Substitutions in a minibinder designed against YtkD

The target is the putative 8-oxo-dGTP diphosphatase YtkD from Bacillota.

Target sequence: MNIDFYNIGAVKDEDINFVVIVSRYHDKWIMARHKERTTWEIPGGHREPLEDIDLAAHRELFEETGAKEFALFPVCIYSVSNEETISFGKLYYAEVTSIGPLPNSEIEEIHLVSEFPETNLTYPLIMPFLYKKVLEYLSIIEEI

Starting binder sequence: MSKEALERLAARLERLRSDPSFPISEEEVREVAREVWGGASSSNFNLSEEEQQRFYFQFAMLVIRRYPSLARYFSAGAQQ

Folding the sequences together gives this model.
Amino acid sequence: MNIDFYNIGAVKDEDINFVVIVSRYHDKWIMARHKERTTWEIPGGHREPLEDIDLAAHRELFEETGAKEFALFPVCIYSVSNEETISFGKLYYAEVTSIGPLPNSEIEEIHLVSEFPETNLTYPLIMPFLYKKVLEYLSIIEEI
Amino acid sequence: MSKEALERLAARLERLRSDPSFPISEEEVREVAREVWGGASSSNFNLSEEEQQRFYFQFAMLVIRRYPSLARYFSAGAQQ
């Protein structure tokens, strides 16, 4: 399994089917736990048929965290591939300023953490690399 | 966005950095968002696109810290 990164616009929009939103609320990272799991994950999910990819990110962030007010910044495109398949997602950073009640969704609860968890992750071979990519983005874009 | 729009964004950013009390209206915020997200992706200038994203992000964060309720206007895909 390989993870690769691409600039925005380098992959056809129609081929991008996932969104992942690394988000922060009051200087803490937002992690979500699926109702059927004991592990934590970065909010995200599948694009719906005919849905704009950026609107999918808005929807997934709200659905999985209850975030009501936020700024959503595209970071890059990523791929997850193996011998036979490749899938593309769009990676975002979100600055969340208001969180409401968690909607009735697949998520049981959220957790606000000062440090990104290194263990107990739903996708331990993917999520840490996406998080580090966002940290890299933030360090560059906030410079000067 | 156009070079002119980028130059306006850079000037707005400098103004806010030099005078944190300088007023900014909701309509000005919406105009910035439209200039960044409402333009067609048109330029072959990769450096210009990165510079646009940097200025936009920095401007957005300064505004959001002052006016948290305006955060939604800086989101990709927000069309009004």

Every structure and binding outcome described here is a computational prediction, not a measurement.

1. The first variant combines p.Ser75Tyr and p.Gly77Arg in a binder loop. Ser75 hydrogen-bonds to the backbone of target Phe70 and Leu72, while Gly77 only grazes target Asp54 and Leu55. Predicted binding is weaker, and the starting sequence remains the working design. The variant has no reliable placement on the target. Tyrosine may be too bulky to replace a serine held against the backbone, though either substitution could be responsible.

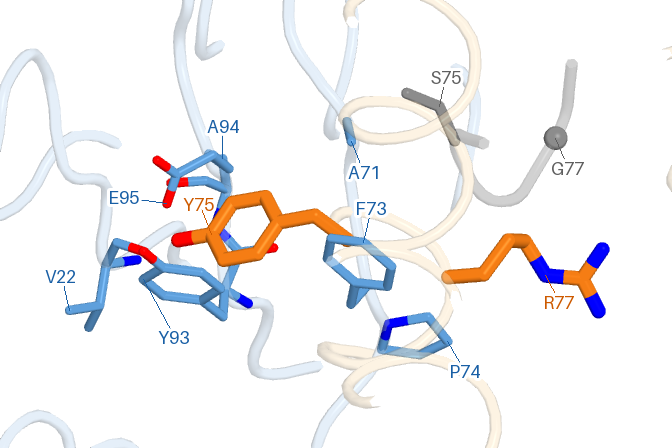
Substitutions p.Ser75Tyr and p.Gly77Arg overlaid on the earlier pose, with old side chains gray, new ones orange, and target residues, including Phe73, Pro74 and Tyr93, blue. These views use one predicted model apiece and draw its polar contacts as dashes; some don't hold up in repeat predictions, and the text doesn't count them.

2. Next come p.Arg72Glu and p.Phe74Asp in binder helix 4. Arg72 forms a salt bridge with target Glu69 and a backbone hydrogen bond with target Phe70; Phe74 lightly brushes target Ala71, Leu72 and Phe73. The result is a predicted loss, and neither is kept. The pose is too uncertain to assign contacts, but adding negative charges near target Glu69 plausibly turns attraction into repulsion.

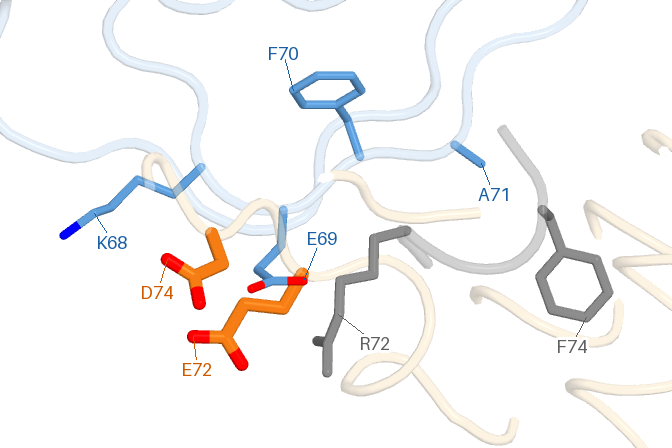
Substitutions p.Arg72Glu and p.Phe74Asp overlaid on the earlier pose, with target Glu69, Phe70 and Ala71.

3. This variant pairs p.Met61Asp with p.Ser75Leu. Met61, in binder helix 3, rests against target Glu95, and Ser75 bonds to the target backbone. It is a poorer predicted binder and is set aside. No dependable pose emerges. Aspartate may repel target Glu95, and leucine lacks serine's hydrogen-bonding hydroxyl, but their effects cannot be separated.

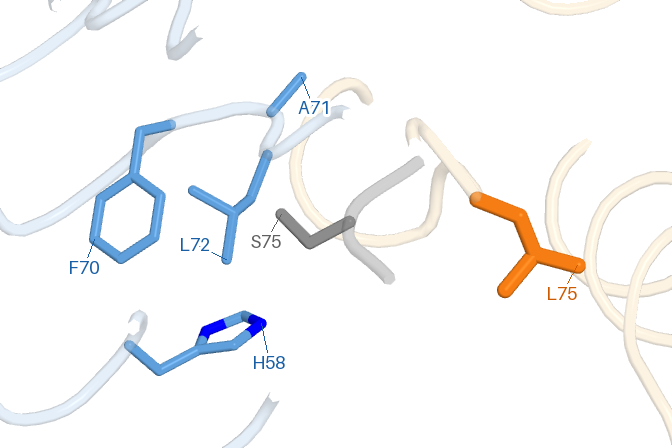
Substitution p.Ser75Leu overlaid on the earlier pose, with target His58, Phe70 and Leu72.

4. The substitutions are p.Arg54Met and p.Pro68Thr. Arg54, in binder helix 3, lies against target Ile141; Pro68, in helix 4, touches target Thr97 and hydrogen-bonds to it through its own backbone. The modelled interface deteriorates, so the working design stands. With the binder's placement uncertain, contacts offer no explanation, although losing proline's rigidity could loosen the segment facing Thr97.

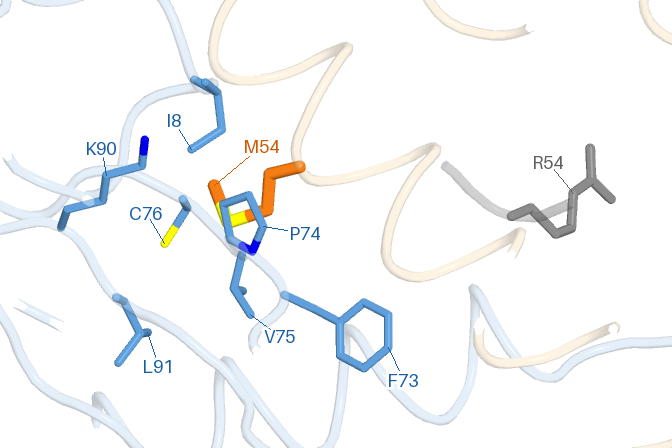
Substitution p.Arg54Met overlaid on the earlier pose, with target Phe73, Pro74 and Val75.

5. Here p.Trp37Arg accompanies p.Ala76Pro. Trp37, in binder helix 2, contacts target Pro74. Loop residue Ala76 touches target Asp54 and Pro74, and its backbone hydrogen-bonds to target His58 and Leu72. Predicted binding is far stronger, and both substitutions enter the working design. Arg37 has no persistent target contact, while Pro76 sits against target Asp54 and Leu72. Binder Phe74 now meets target Ala71 and takes over backbone pairing with Leu72, while binder Arg72 loses its salt bridge and Ser75 its bond to Leu72. Proline has no backbone NH to donate, which may explain the rearrangement without necessarily explaining the gain.

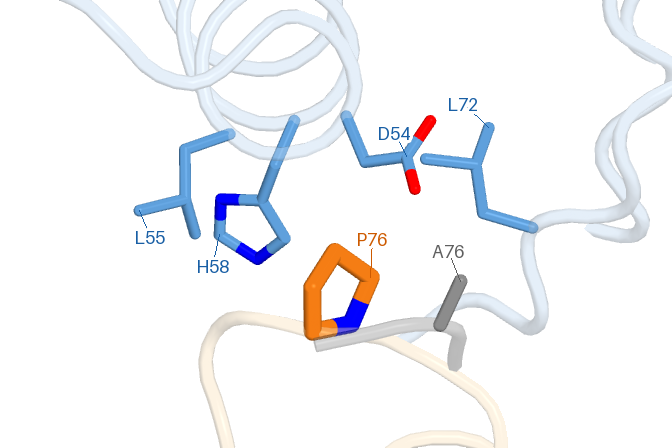
Substitution p.Ala76Pro with target Asp54, Leu55, His58 and Leu72, the old binder overlaid on the new pose.

6. The reversal p.Pro76Ala comes with p.Gln80Val. Pro76 contacts target Asp54 and Leu72, whereas the binder's terminal Gln80 has no regular partner. Predicted binding is essentially unchanged, and the working design is retained. Ala76 recovers its earlier contacts, as do binder Arg72 and Ser75, while Phe74 gives up its backbone pairing. The two loop arrangements seem comparable here, suggesting that p.Trp37Arg matters to the preceding gain.

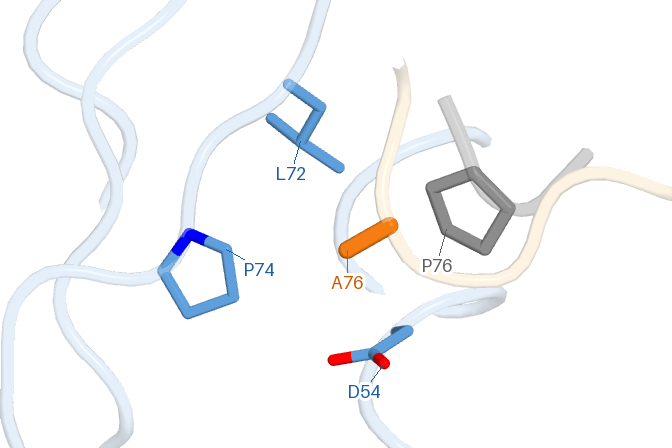
Substitution p.Pro76Ala with target Asp54, Leu72 and Pro74, the old binder overlaid on the new pose.

7. Binder helix 3 receives p.Met61Lys and p.Ile64Met. Met61 leans on target Glu95, and Ile64 skims target Ala71, Glu95 and Thr97. A large predicted loss follows, and both are dropped. Met64 fits more closely against those same residues, but Lys61 leaves Glu95 and only grazes target Glu142, and binder Ala71 loses target Thr97. Position 61 may need a nonpolar side chain despite the nearby acids, or Met64 may crowd its neighbours.

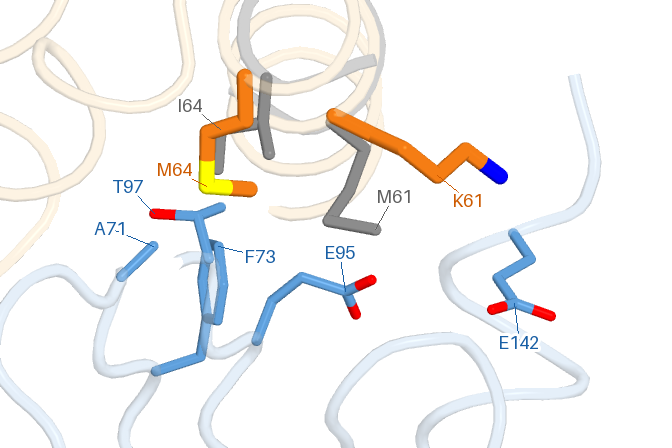
Substitutions p.Met61Lys and p.Ile64Met with target Ala71, Glu95, Thr97 and Glu142.

8. This variant carries p.Ala33Val in binder helix 2, with p.Glu50Leu and p.Ile64Ser in helix 3. Of the old residues, only Ile64 reaches the target, lightly, at Ala71, Glu95 and Thr97. The modelled interface improves, and all three are carried forward. Val33 and Leu50 make no sustained target contact, and Ser64 just brushes target Ala71 and Thr97. However, binder Arg54 gains a hydrogen bond to the backbone of target Ile140 and a salt bridge with Glu143, and binder Met61 reaches target Phe73. Helix 3 may be seated better, though no single substitution can be credited.

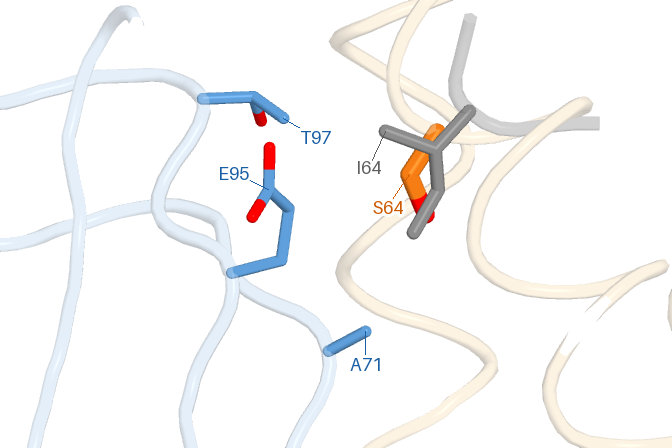
Substitution p.Ile64Ser with target Ala71, Glu95 and Thr97.

9. Binder helix 4 takes p.Ala71Ile and p.Arg72Leu. In the working design, binder Ala71 nestles against target Phe70 and Thr97, and Arg72 again pairs with target Glu69. The variant is a much poorer predicted binder and is discarded. Ile71 additionally touches target Glu69 and Ala71, and Leu72 contacts Glu69 without complementing its charge. Binder Pro68 loses its hydrogen bond, Arg54 its salt bridge, and Met61 its contact with target Tyr93. Extra bulk may be displacing the binder, so broader local contact need not mean a better fit.

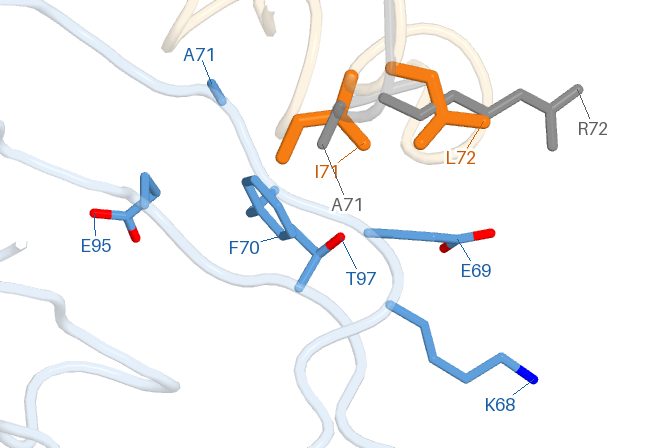
Substitutions p.Ala71Ile and p.Arg72Leu with target Glu69, Phe70, Ala71 and Thr97.

10. The next pair is p.Phe57Asn and p.Met61Ile. Binder Phe57 sits among target Phe73, Tyr93, Leu138, Ile141 and Glu142, and Met61 meets target Phe73, Tyr93 and Glu95. Predicted binding is weaker, leaving the working design in place. Both new residues touch target Phe73 and Ile141, and Asn57 hydrogen-bonds to target Tyr137. Binder Arg65 gains a salt bridge with target Glu142, while Arg54 loses its own with Glu143. The new polar bonds probably cannot replace an aromatic ring's coverage of this largely hydrophobic patch.

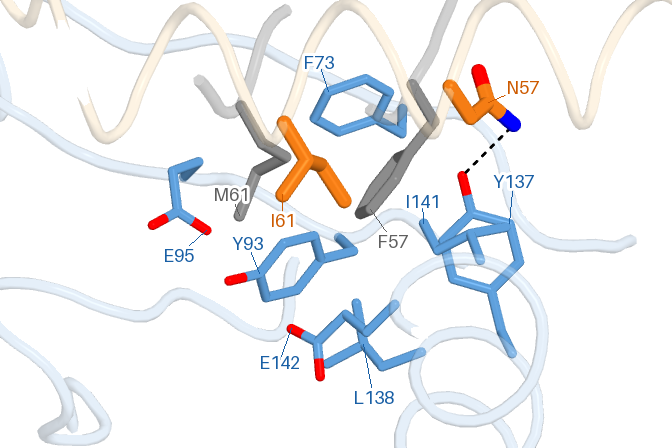
Substitutions p.Phe57Asn and p.Met61Ile with target Phe73, Tyr93, Tyr137 and Ile141.

11. Binder helix 3 now carries p.Gln53Ile, p.Arg54Val and p.Gln58Met. Gln53 grazes target Ile141. Arg54 and Gln58 hydrogen-bond along the target backbone from Ile140 to Glu143, with Arg54 also forming its salt bridge. The modelled interface deteriorates sharply, and none is kept. Ile53 brushes target Tyr137, Val54 touches target Ile144, and Met58 touches Ile141 and Ile144. The end of a helix typically exposes backbone carbonyls, so this part of the target likely favors hydrogen-bond donors, which these nonpolar side chains lack.

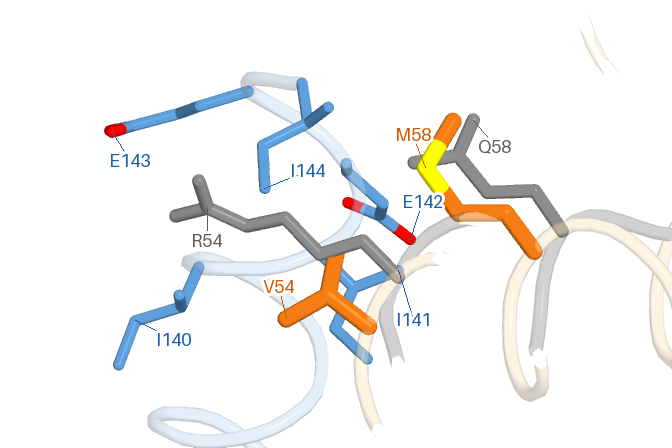
Substitutions p.Arg54Val and p.Gln58Met with target Ile140 through Ile144.

12. Substitutions p.Pro68Asp and p.Ala71Leu alter two binder residues that rest on target Thr97, with Ala71 also meeting target Phe70. The predicted loss is large, and the working design stays. The variant cannot be placed reliably. As in variants 4 and 9, replacing the proline or enlarging the alanine may disturb helix 4's close fit against the target strands.

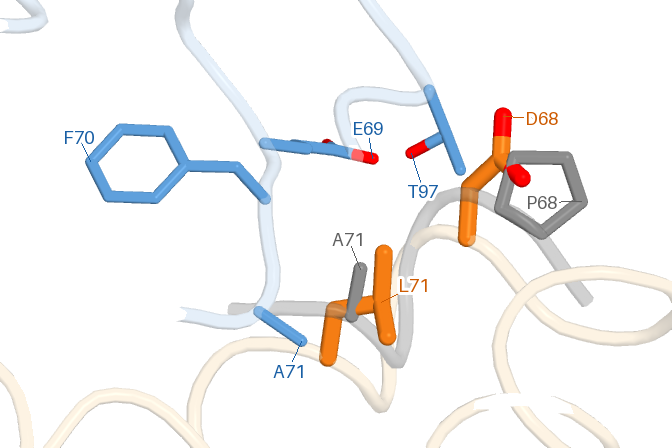
Substitutions p.Pro68Asp and p.Ala71Leu with target Glu69, Phe70 and Thr97.

13. Three reversals come together: p.Leu50Glu, p.Ser64Ile and p.Pro76Ala. Binder Leu50 has no regular target partner, Ser64 skims target Ala71 and Thr97, and Pro76 contacts target Asp54, Leu55 and Leu72. Predicted binding is much weaker, so none is adopted. Glu50 makes no lasting contact and Ile64 only faint ones. Ala76 regains its backbone bonds, but binder Arg54 loses its bond to target Ile140 and its salt bridge, and Gln58 its bond to target Glu142. This suggests that the helix 3 seating from variant 8 is undone.

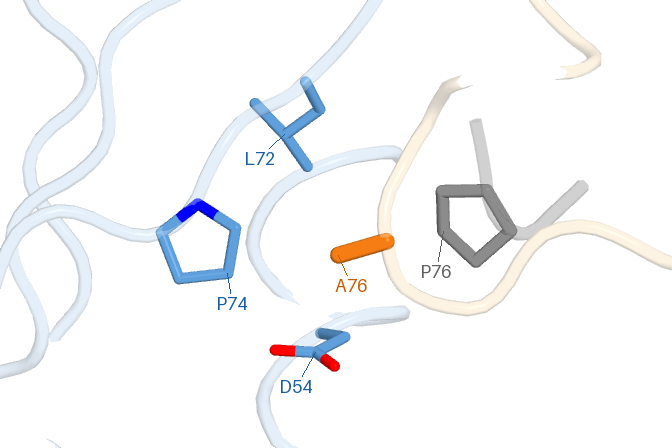
Substitution p.Pro76Ala with target Asp54, Leu72 and Pro74, the old binder overlaid on the new pose.

14. This variant joins p.Ser64Ile with p.Ser69Asp and p.Pro76Tyr. Binder Ser64 and Pro76 start with the same contacts as before, and Ser69, in helix 4, grazes target Glu69. Predicted binding holds roughly level, and the working design is unchanged. Ile64 rests against target Glu95 and Thr97, Asp69 still only grazes Glu69, and Tyr76 covers target Asp54, Leu72 and Pro74. This packing may offset the loss of binder Arg54's salt bridge and Met61's aromatic contacts. Isoleucine at 64 thus appears tolerable in some combinations.

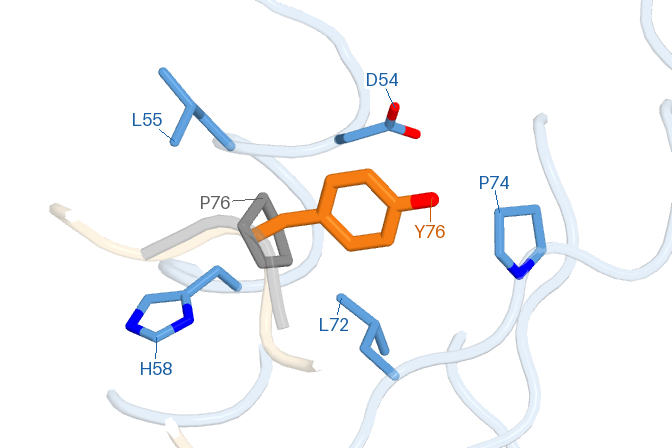
Substitution p.Pro76Tyr with target Asp54, Leu72 and Pro74.

15. Now p.Leu70Lys accompanies p.Pro76Ala. Leu70, in binder helix 4, has no consistent target contact, while Pro76 lies against target Asp54, Leu55 and Leu72. This is a poorer predicted binder and is not retained. Neither new residue engages the target steadily. Proline may help hold the loop in place here, but alanine is tolerated in variant 6, so Lys70 could also contribute.

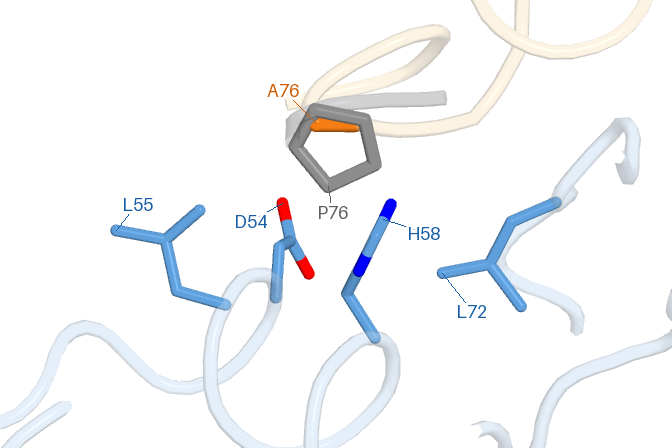
Substitution p.Pro76Ala with target Asp54, Leu55, His58 and Leu72.

16. The substitutions are p.Phe55Tyr in binder helix 3 and p.Tyr67Arg in the following loop. Neither old residue has a lasting target contact. The outcome is a predicted gain, and both join the working design. The new residues also lack steady target partners, so contacts do not explain the result. A more polar surface or an added positive charge near this acidic site might help indirectly.

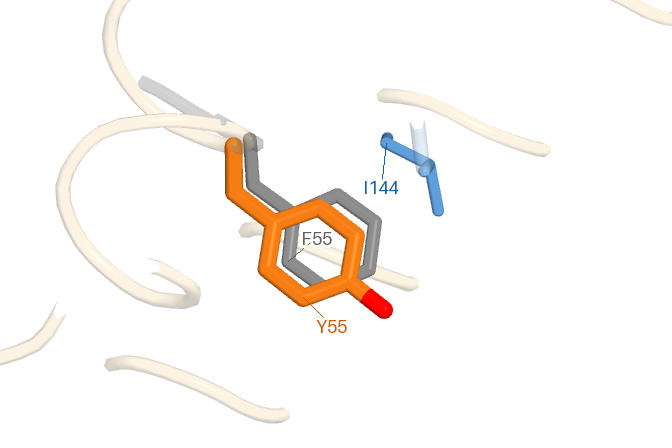
Substitution p.Phe55Tyr with target Ile144.

Variant 16 is the best overall and a far better predicted binder than the starting design. It carries p.Ala33Val, p.Trp37Arg, p.Glu50Leu, p.Phe55Tyr, p.Ile64Ser, p.Tyr67Arg and p.Ala76Pro.

Final binder sequence: MSKEALERLAARLERLRSDPSFPISEEEVREVVREVRGGASSSNFNLSELEQQRYYFQFAMLVSRRRPSLARYFSPGAQQ

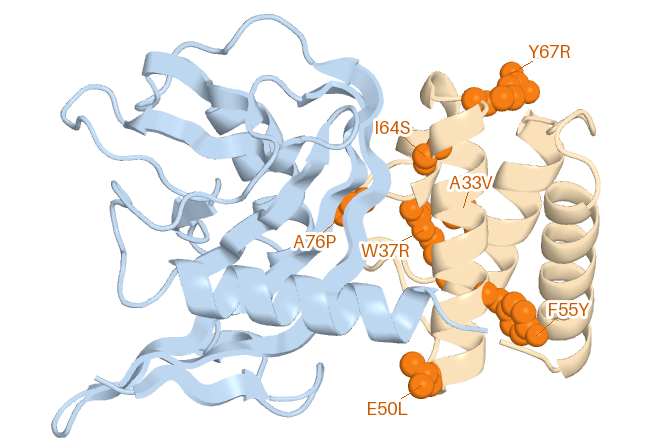
The final complex, with the target pale blue, the binder pale orange, and side chains that differ from the start shown as orange spheres.

Against this target, the predictions favor a hydrophobic centre on binder helix 3. Tyr56, Phe57, Ala60 and Met61 gather around target Phe73, with the aromatic Phe57 also reaching target Tyr93, Leu138 and Ile141. Beside them, the binder's hydrogen-bond donors Arg54 and Gln58 engage the backbone at the end of the target's last helix. At the edges, binder Leu50 now touches target Ile140, and binder Arg65 pairs with target Glu95, although it lies near the like charge of target Arg24.

Along the target strands, the predictions favor compact binder residues and backbone pairing: Pro68 and Ala71 against target Thr97, Ser75 against target Phe70, and the Phe74 backbone bonded to target Leu72. Proline suits binder position 76, though alanine and tyrosine are tolerated in some combinations. Residues without steady target contacts, such as binder Arg37, Tyr55 and Arg67, are also worth keeping.

The predictions disfavor variants that put a charge at binder position 61, remove the ring at 57, make 54 and 58 nonpolar, replace Pro68, enlarge 71 or 75, or place acids at 72 and 74. Because every variant changes several residues at once, each of these preferences remains an inference.